# Reading a nanobody interface with a CBM2 domain

## The binder loops and the target strands

The starting design is a nanobody (VHH) whose three binding loops, CDR1 to CDR3, sit against the strands of a CBM2 domain-containing protein from Roseomonas.

Target sequence: MSLHVQFRVVSTWSQGFQAEILVTNGGQAPMLRWTLCLTPDWQILEIWNARHDGQATQGQALRLHPERPEPLHPGQSSTIGLIASGSPLIPRIRSCWDDGSPPLLQPSPGCQG

Starting design: EVQLVESGGGLVQPGRSLTLSCAASGFTVSRSFLGWYRQAPGKQRELVAAILGRATIYADSVKGRFTISRDNAKNSIYLQMNSLRPEDTALYYCAKVKDRGLPFENLESIDYWGQGTQVTVSS

Folding the sequences together gives this model.
């Protein structure tokens, strides 16, 4: 049981690329809140189906969240799209999720090495 | 009804500049992924430049010479073409992307096409 994350480079051009991050609930319960943590070697120019916190600056830790507060049901996927400048090096992505804990509980520990 | 209307094409000498315009109706350009494509005689239609939000994409053959831009108030996009060369001669199309998961070079990604405007670069 886990949140499955895939990074796929869709297209490349001089000094930039288009990519997808596919987030799949491989578990048995809805995931209400999930966060992806990455430190990309590239600069995000545009992103959709997700919100980010952090400056999206190359080499800085970045957190991605669901754009809308909808549960990700077992077997469902959410696709984050992005356009970035730089070389399309596949980033290390870590994830965490919430199984429906009350909002007063803050279960996400953030990005950990 | 979705419409894309290109204008600004013409015959120009090499080294000159030209600005193409694409007026959109039936959807909002600020929330859409739009692009310019061109088709030279006997060739397949190819990506020239595309825009989504603040991101811009250029074919290697036009980078540094062409600039895509958007005016949300006029619901339009533009292509500023500088330092034109004979190989830029083509029918230029404005297009709306239907599926952001496909490469922009893949014409199957396109939802709607304009009618095209001819650019001819010749002495």
């Amino acid at each position: 049981m886990s949140l499955h994350v895939q990074f796929r480079v869709v297209s490349t051009w001089s000094q930039g690329f288009q990519a997808e991050i596919l987030v799949t609930n491989g578990g048995q319960a809805p995931m209400l809140r999930w966060t992806l943590c990455l430190t990309p070697d590239w600069q995000i120019l545009e992103i959709w189906n997700a919100r980010h916190d952090g400056q999206a600056t190359q080499g800085q830790a970045l957190r991605l969240h669901p754009e809308r507060p909808e549960p990700l049901h077992p077997g469902q996927s959410s696709t984050i799209g992005l356009i970035a400048s730089g070389s399309p090096l596949i980033p290390r992505i870590r994830s965490c999720w919430d199984d429906g804990s009350p909002p007063l509980l803050q279960p996400s520990p953030g990005c950990q090495g | 009804e979705v419409q894309l209307v290109e204008s600004g094409g013409g015959l120009v000498q090499p080294g000159r500049s030209l600005t193409l315009s694409c007026a959109a109706s039936g959807f909002t350009v600020s929330r859409s992924f739009l692009g310019w494509y061109r088709q030279a005689p006997g060739k397949q239609r190819e990506l020239v430049a595309a825009i989504l939000g603040r991101a811009t994409i250029y074919a290697d053959s036009v980078k540094g010479r062409f600039t895509i831009s958007r005016d949300n108030a006029k619901n339009s996009i533009y292509l500023q073409m500088n330092s034109l060369r004979p190989e830029d001669t083509a029918l230029y199309y404005c297009a709306k992307v239907k599926d952001r998961g496909l490469p922009f070079e893949n014409l199957e990604s396109i939802d709607y096409w304009g009618q095209g405007t001819q650019v001819t670069v010749s002495s």

All structures and binding changes here come from computed predictions of each variant's interface, not from measurements. Numbering runs sequentially along each chain rather than following an antibody scheme. Target residues are always marked as such, and all others belong to the binder.

Phe33 in CDR1 rests on target Ile83. In CDR2, Leu52 lies against target Glu46, Trp48 and Ile83, and the Arg54 backbone hydrogen-bonds to that glutamate. Ala55 meets target Leu45 and Ile83, while Ile57 leans on target Trp13.

In CDR3, Arg100 lies against target Trp48 and makes a backbone hydrogen bond to target Gln18. Pro103 touches target Val10, Phe104 covers target Gln18 and Ile83, and Glu105 hydrogen-bonds to target Ser11. Each step is compared with the working design, the best variant up to that point.

## CDR3 and CDR2 around target Gln18 and Glu46

What happens when CDR3 takes the mutation leucine 102 to threonine?

Prediction: The mutation is expected to be neutral, and the starting design stays. Both residues only graze target Val10 and Gln18, so this side chain probably contributes little here. Leu52 loses its contact with target Trp48 at no apparent cost.

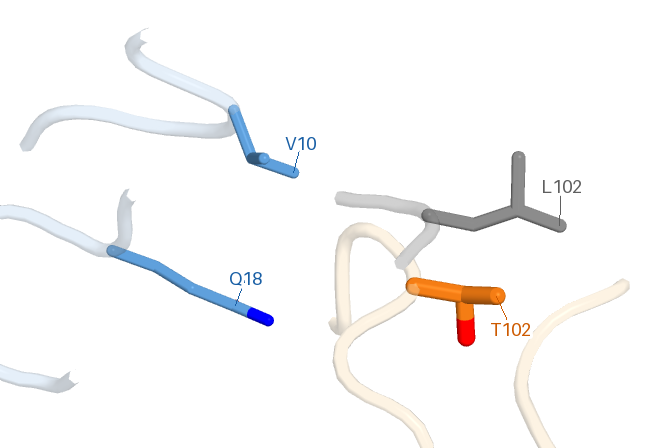
Leucine 102 to threonine near target Val10 and Gln18, with the old side chain gray, the new one orange and target residues blue. Only one of the repeated predictions is pictured each time, with dashes for its possible hydrogen bonds; the text follows the consensus of the predictions, so the two can differ.

What about arginine 100 to aspartate together with leucine 102 to tyrosine?

Prediction: The pair is predicted to weaken binding and is set aside. The variant cannot be placed reliably on the target. A short, acidic aspartate may be a poor substitute for arginine against the ring of target Trp48, but the bulkier tyrosine could also be responsible.

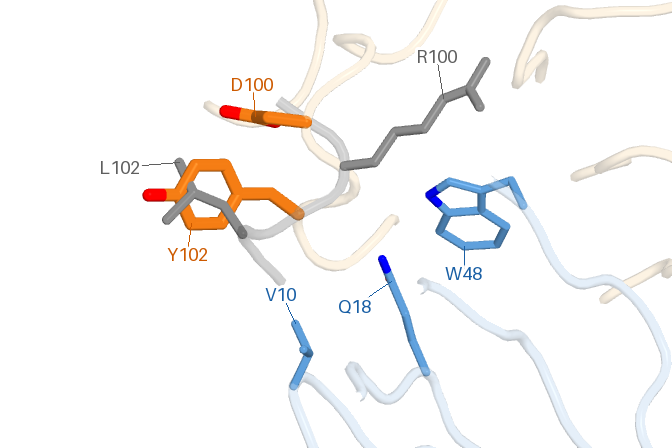
Arginine 100 to aspartate and leucine 102 to tyrosine, with target Val10, Gln18 and Trp48.

How does the design respond to leucine 52 to tyrosine in CDR2 and phenylalanine 104 to tyrosine in CDR3?

Prediction: This step is predicted to be deleterious, and neither mutation is kept. Both original residues touch target Ile83, a nonpolar surface that may not suit extra bulk or hydroxyl groups. The new binding arrangement is too uncertain to confirm this.

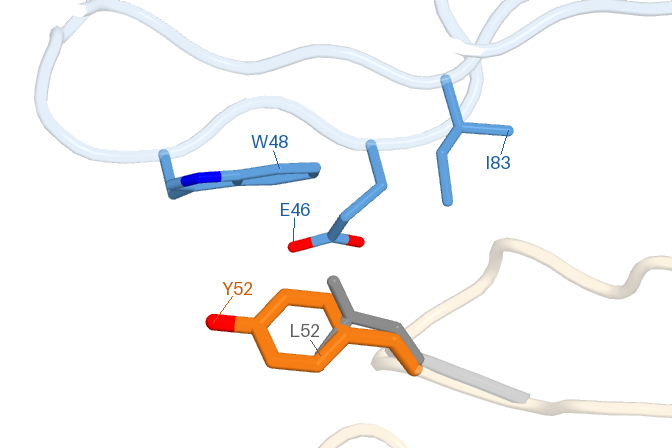
Leucine 52 to tyrosine, overlaid on the earlier design's pose, with target Glu46, Trp48 and Ile83.

What follows from glycine 53 to lysine in CDR2, combined with arginine 100 to asparagine?

Prediction: Binding is predicted to weaken, so the working design stands. Gly53 had only brushed target Glu46, while Arg100 lay against target Trp48. Lysine might seem a natural partner for the glutamate, but no dependable structure emerges to show such a pairing or to single out either mutation.

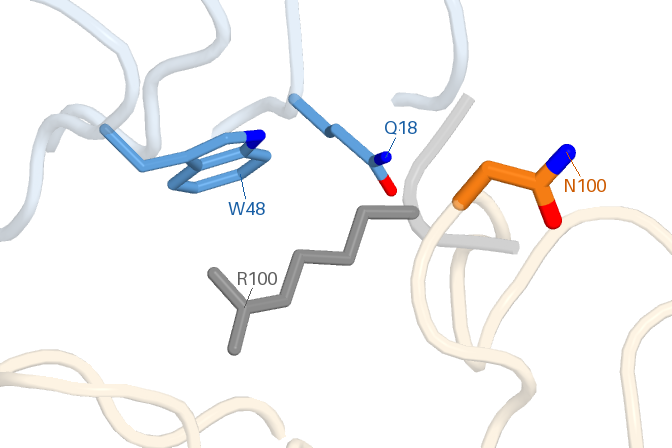
Arginine 100 to asparagine, overlaid on the earlier design's pose, with target Gln18 and Trp48.

And glycine 53 to asparagine, on its own?

Prediction: It is predicted to be tolerated, with no gain, so glycine stays. The variant's placement is uncertain, which leaves open whether asparagine reaches target Glu46 and calls for caution in reading the result.

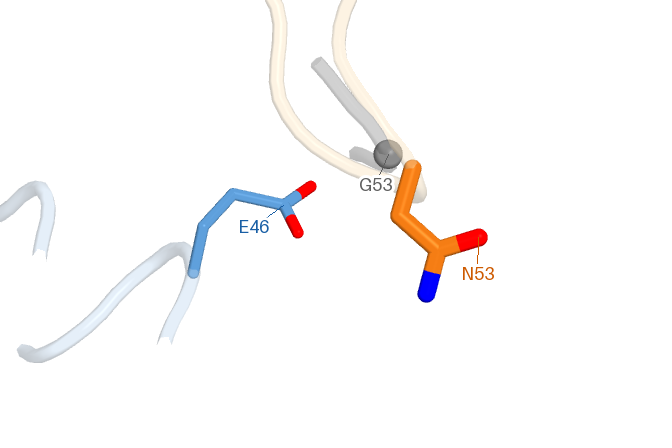
Glycine 53 to asparagine beside target Glu46.

What does alanine 55 to isoleucine do in CDR2?

Prediction: The mutation is predicted to be damaging and is dropped. Alanine fits against target Leu45 and Ile83. A larger, branched side chain may crowd that spot despite its matching nonpolar character, although its contacts cannot be modelled with confidence.

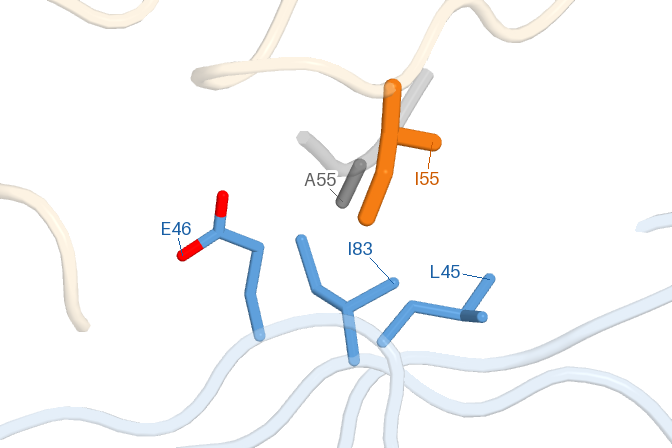
Alanine 55 to isoleucine, with target Leu45, Glu46 and Ile83.

## The loops facing target Leu45 and Trp48

What is the effect of glycine 101 to phenylalanine in CDR3?

Prediction: This mutation is predicted to strengthen binding, and it enters the working design. Glycine merely skimmed target Gln18 and Glu20, whereas the new ring settles against target Trp48, Thr79 and Gly81. A glycine in a target strand can leave an open, shallow surface, which plausibly suits a flat aromatic ring.

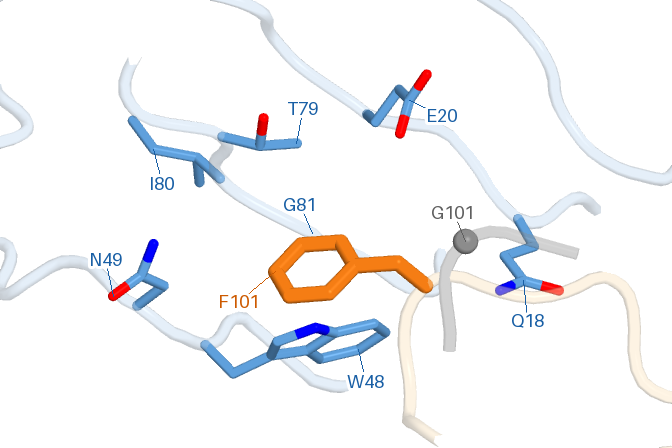
Glycine 101 to phenylalanine among target Gln18, Glu20, Trp48, Thr79 and Gly81.

With Phe101 in place, how do arginine 54 to isoleucine and arginine 100 to glutamine fare?

Prediction: Together they are predicted to be deleterious, so both arginines remain. Ile54 keeps the backbone bond to target Glu46, but trades arginine's hydrogen bond to the backbone of target Leu45 for nonpolar contact. Gln100 preserves the contacts with target Gln18 and Trp48. The lost bond may matter, as may the removal of positive charge near an acidic residue.

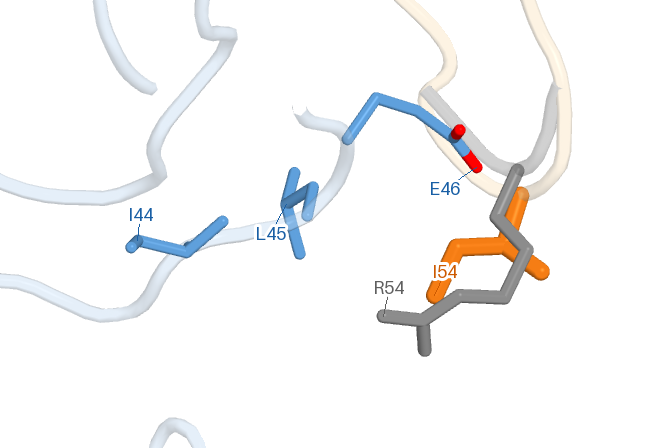
Arginine 54 to isoleucine beside target Ile44, Leu45 and Glu46.

What if CDR3 receives phenylalanine 101 to proline and proline 103 to asparagine?

Prediction: Weaker binding is expected, and the pair is discarded. The step removes the ring lying on target Trp48, Thr79 and Gly81, along with the proline touching target Val10. Relocating a proline could also reshape the loop, but there is no trustworthy pose to separate these possibilities.

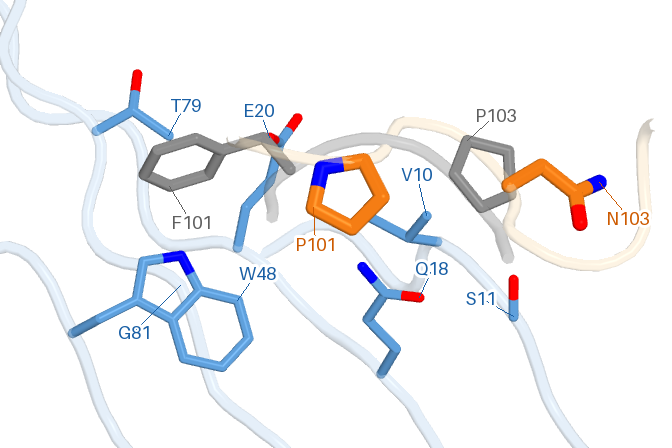
Phenylalanine 101 to proline and proline 103 to asparagine, overlaid on the earlier design's pose, with target Val10, Trp48, Thr79 and Gly81.

## CDR1 and its neighbours across the strands

What comes of phenylalanine 33 to methionine in CDR1 with glutamate 105 to glutamine in CDR3?

Prediction: The combination is predicted to be beneficial, and both mutations are carried forward. Met33 makes less contact with target Ile83 than phenylalanine did. Gln105 retains the hydrogen bond to target Ser11 and now also rests on target Trp13, perhaps because a neutral amide suits that ring better than a charged carboxylate. Elsewhere, Leu52 gains contact with target Glu46, and Ile57 with target Ile83. Neither mutation can be credited alone.

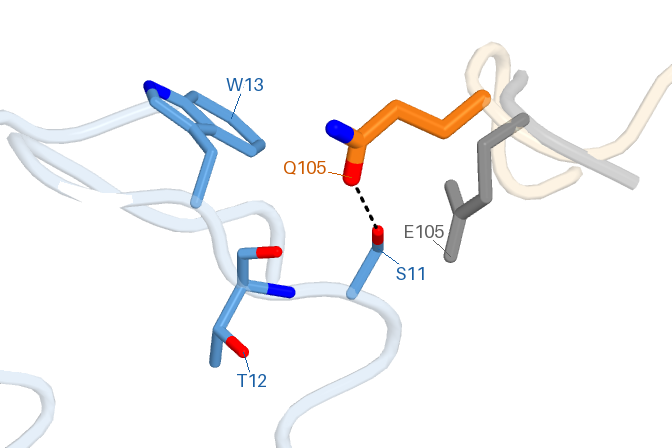
Glutamate 105 to glutamine, with target Ser11, Thr12 and Trp13.

How does phenylalanine 101 to isoleucine compare?

Prediction: It is predicted to be severely damaging, and Phe101 stays. The ring spanned target Trp48, Asn49, Thr79 and Gly81, whereas isoleucine only grazes target Glu20. Ile57 also slips off target Ile83. Being hydrophobic is apparently not enough at position 101, where the ring's breadth and flatness seem to count.

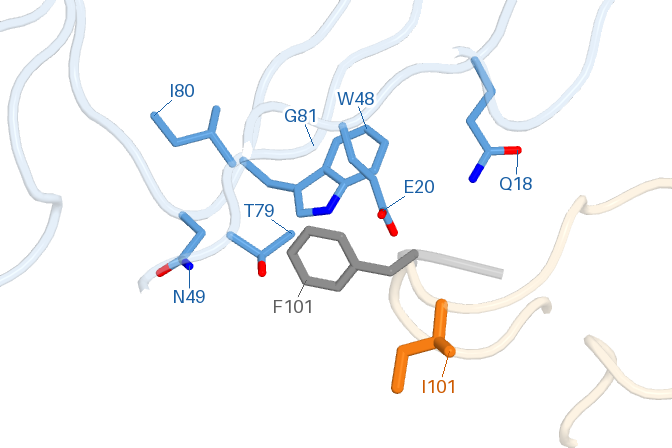
Phenylalanine 101 to isoleucine among target Glu20, Trp48, Asn49, Thr79 and Gly81.

What about methionine 33 to histidine alongside proline 103 to serine?

Prediction: This step is predicted to be highly advantageous and gives the new working design. Where methionine hardly reached target Ile83, His33 lies against target Trp48 and Ile83 and hydrogen-bonds to target Glu46. A ring with polar nitrogens seems well matched to that mixed surface. Ser103 gives up proline's contact with target Val10 and only brushes target Ser11 and Gln18.

CDR2 adjusts too. Leu52 leaves target Glu46 and Trp48 for target Trp13, Gly53 takes over from Arg54 the backbone bond to target Glu46, and Arg54 bonds to the backbone of target Ile44. Histidine has the more visible role, but serine may contribute by freeing CDR3.

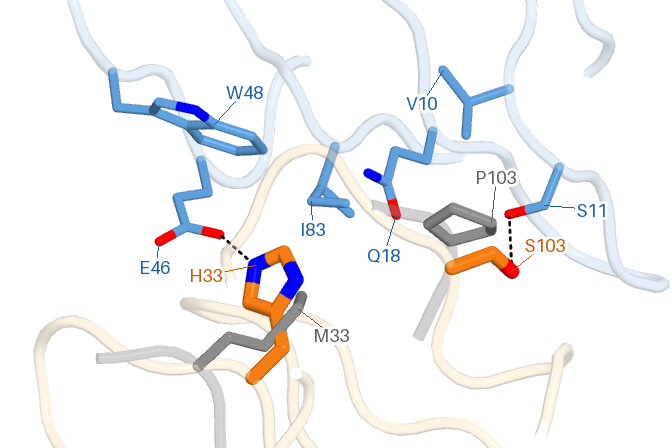
Methionine 33 to histidine and proline 103 to serine, with target Val10, Ser11, Gln18, Glu46, Trp48 and Ile83.

What happens with histidine 33 to leucine and arginine 54 to tryptophan?

Prediction: These mutations are predicted to weaken binding and are not kept. Leu33 has no consistent contact with the target. Trp54 makes a backbone bond to target Glu46 in place of arginine's bonds to target Ile44 and Leu45. That glutamate loses its bond from Gly53 and the salt bridge it has with Arg100 in the working design. CDR2 gains nonpolar contacts with target Trp48 and Ile83, which apparently do not compensate.

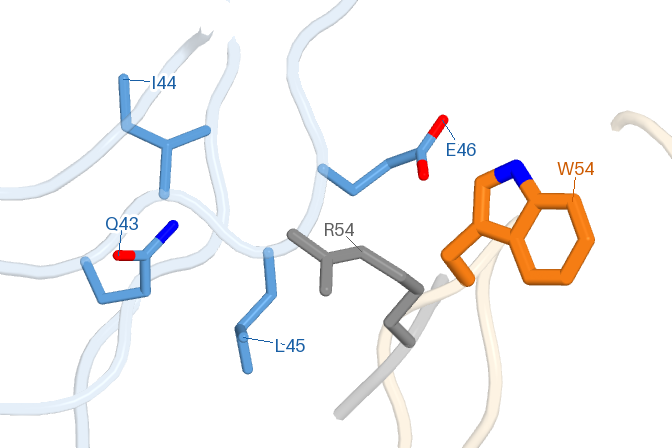
Arginine 54 to tryptophan along target Gln43, Ile44, Leu45 and Glu46.

## CDR3 along target Ser11, Trp13 and Gln18

What does serine 103 to phenylalanine bring?

Prediction: Binding is predicted to weaken sharply, so serine remains. The ring makes fuller contact with target Ser11, but Leu102 loses its backbone bond to target Gln18, and Gln105 its bond to the backbone of target Thr12. Bulk here seems to gain a local contact by disturbing the neighbouring hydrogen bonds.

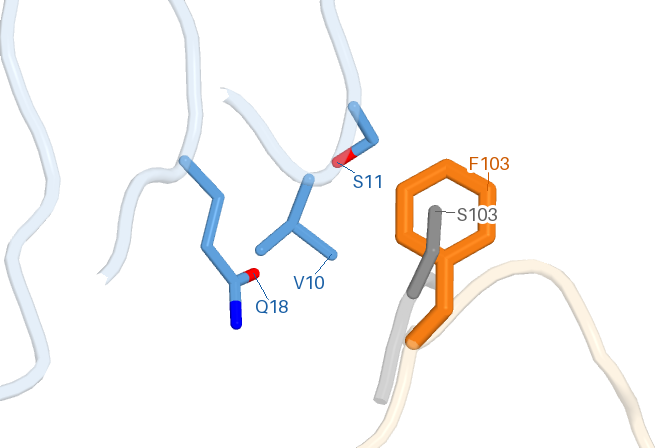
Serine 103 to phenylalanine near target Val10, Ser11 and Gln18.

And phenylalanine 104 to valine, one position along?

Prediction: A strongly deleterious effect is predicted, and the mutation is dropped. In the working design, Phe104 rests on target Trp13. Valine is probably too short to replace that contact between rings, though the variant's own position on the target is unresolved.

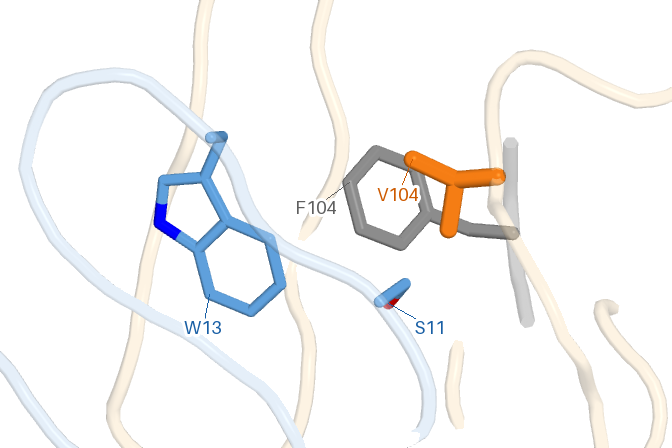
Phenylalanine 104 to valine, overlaid on the earlier design's pose, with target Ser11 and Trp13.

How do arginine 100 to lysine and phenylalanine 101 to asparagine play out?

Prediction: The pair is predicted to be damaging, leaving the working design unchanged. Lysine reproduces arginine's contacts, including the salt bridge to target Glu46. Asn101 hydrogen-bonds to target Trp48 but gives up the broad packing of Phe101 and its backbone bond to target Gln18. Arg54 also loses its backbone pairing with target Leu45. The contacts point to position 101, although this step does not isolate it.

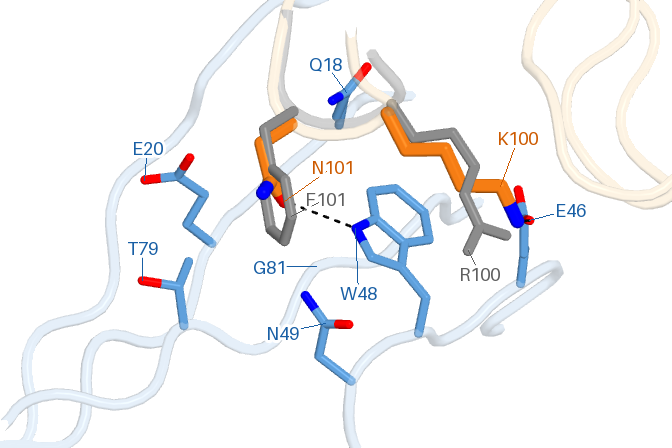
Arginine 100 to lysine and phenylalanine 101 to asparagine, with target Gln18, Glu46, Trp48, Thr79 and Gly81.

## The three loops around target Glu46

What results from arginine 54 to valine and alanine 55 to phenylalanine?

Prediction: The step is predicted to weaken binding greatly and is set aside. Val54 makes a backbone bond to target Glu46 but lacks arginine's bonds to target Ile44 and Leu45. Phe55 settles on target Leu45, and Gln105 regains a bond to target Ser11. However, His33 parts from target Glu46 and Ile83, and the Arg100 salt bridge disappears, suggesting that changes in CDR2 can unsettle both other loops.

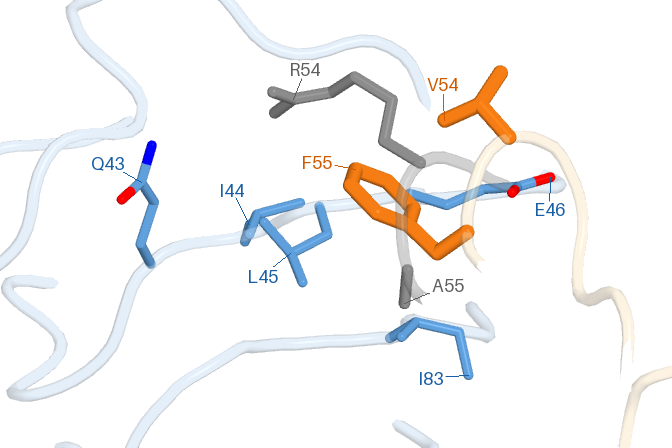
Arginine 54 to valine and alanine 55 to phenylalanine, with target Ile44, Leu45, Glu46 and Ile83.

What if glycine 53 to isoleucine is paired with phenylalanine 101 to glutamate?

Prediction: This combination is expected to be highly deleterious, and neither mutation stays. With no reliable model of the complex, any explanation is tentative. Isoleucine could disturb the backbone bond from position 53 to target Glu46, while glutamate replaces the aromatic ring with a negative charge that target Glu20 may repel.

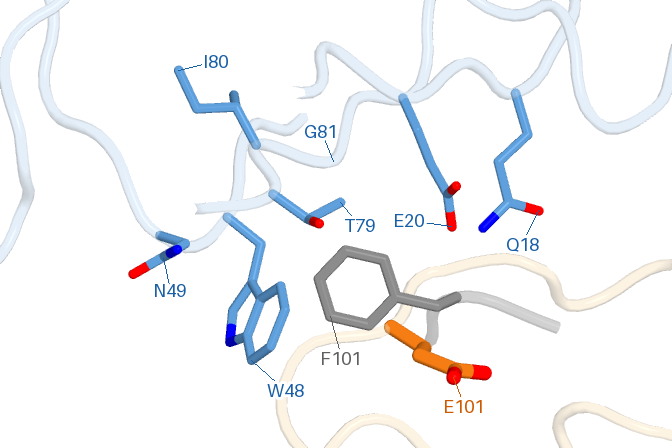
Phenylalanine 101 to glutamate among target Gln18, Glu20, Trp48, Thr79 and Gly81.

How does the design take histidine 33 to valine with leucine 102 to asparagine?

Prediction: The mutations are predicted to be very damaging and are discarded. Val33 holds none of histidine's contacts with target Glu46, Trp48 and Ile83, and Asn102 lacks leucine's backbone bond to target Gln18. Leu52 shifts back toward target Glu46 and Trp48, and Gly53 loses its bond to that glutamate. The missing hydrogen bonds are a plausible cause, and either mutation may contribute.

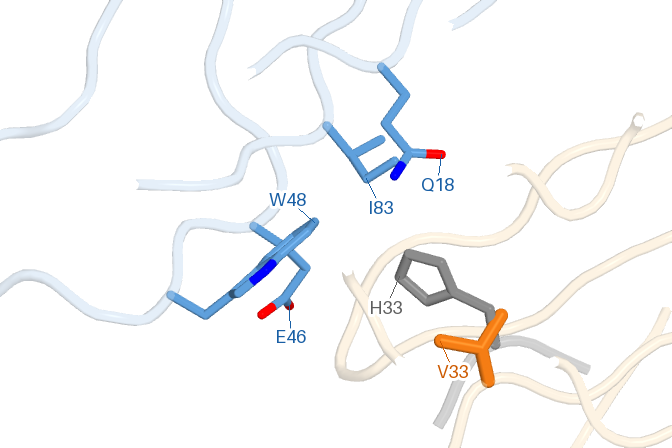
Histidine 33 to valine, with target Gln18, Glu46, Trp48 and Ile83.

## The whole interface

The best design of the series carries phenylalanine 33 to histidine, glycine 101 to phenylalanine, proline 103 to serine and glutamate 105 to glutamine. It is predicted to bind far more strongly than the starting design, and its interface is modelled with confidence.

Final design: EVQLVESGGGLVQPGRSLTLSCAASGFTVSRSHLGWYRQAPGKQRELVAAILGRATIYADSVKGRFTISRDNAKNSIYLQMNSLRPEDTALYYCAKVKDRFLSFQNLESIDYWGQGTQVTVSS

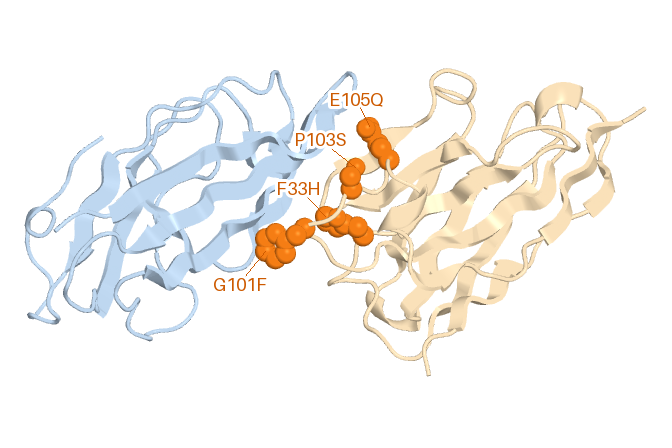
The whole final complex, with the target pale blue, the binder pale orange and the side chains that differ from the start shown as orange spheres.

Against this target, the predictions favor well-placed rings supported by hydrogen bonds. The clearest cases are Phe101, which covers target Glu20, Trp48, Thr79 and Gly81, and Phe104, which joins Leu52 and Ile57 around target Trp13. At position 33 they favor histidine, a ring that can also bond to target Glu46, though that evidence comes from paired mutations.

The favored polar contacts gather around that glutamate, which also engages the Gly53 backbone and the positive charge of Arg100. Arg54 holds the backbone of target Ile44 and Leu45, the binder backbone from positions 100 to 102 bonds to target Gln18, and Gln105 reaches the backbone of target Thr12. Small residues appear to suit positions 55 and 103.

The predictions argue against bulk at those two positions, against aliphatic replacements for the rings and, less certainly, against acidic residues at 100 or 101 or the loss of arginine at 54. They also disfavor extra nonpolar contact when it comes at the expense of the bonds to target Gln18 and Glu46.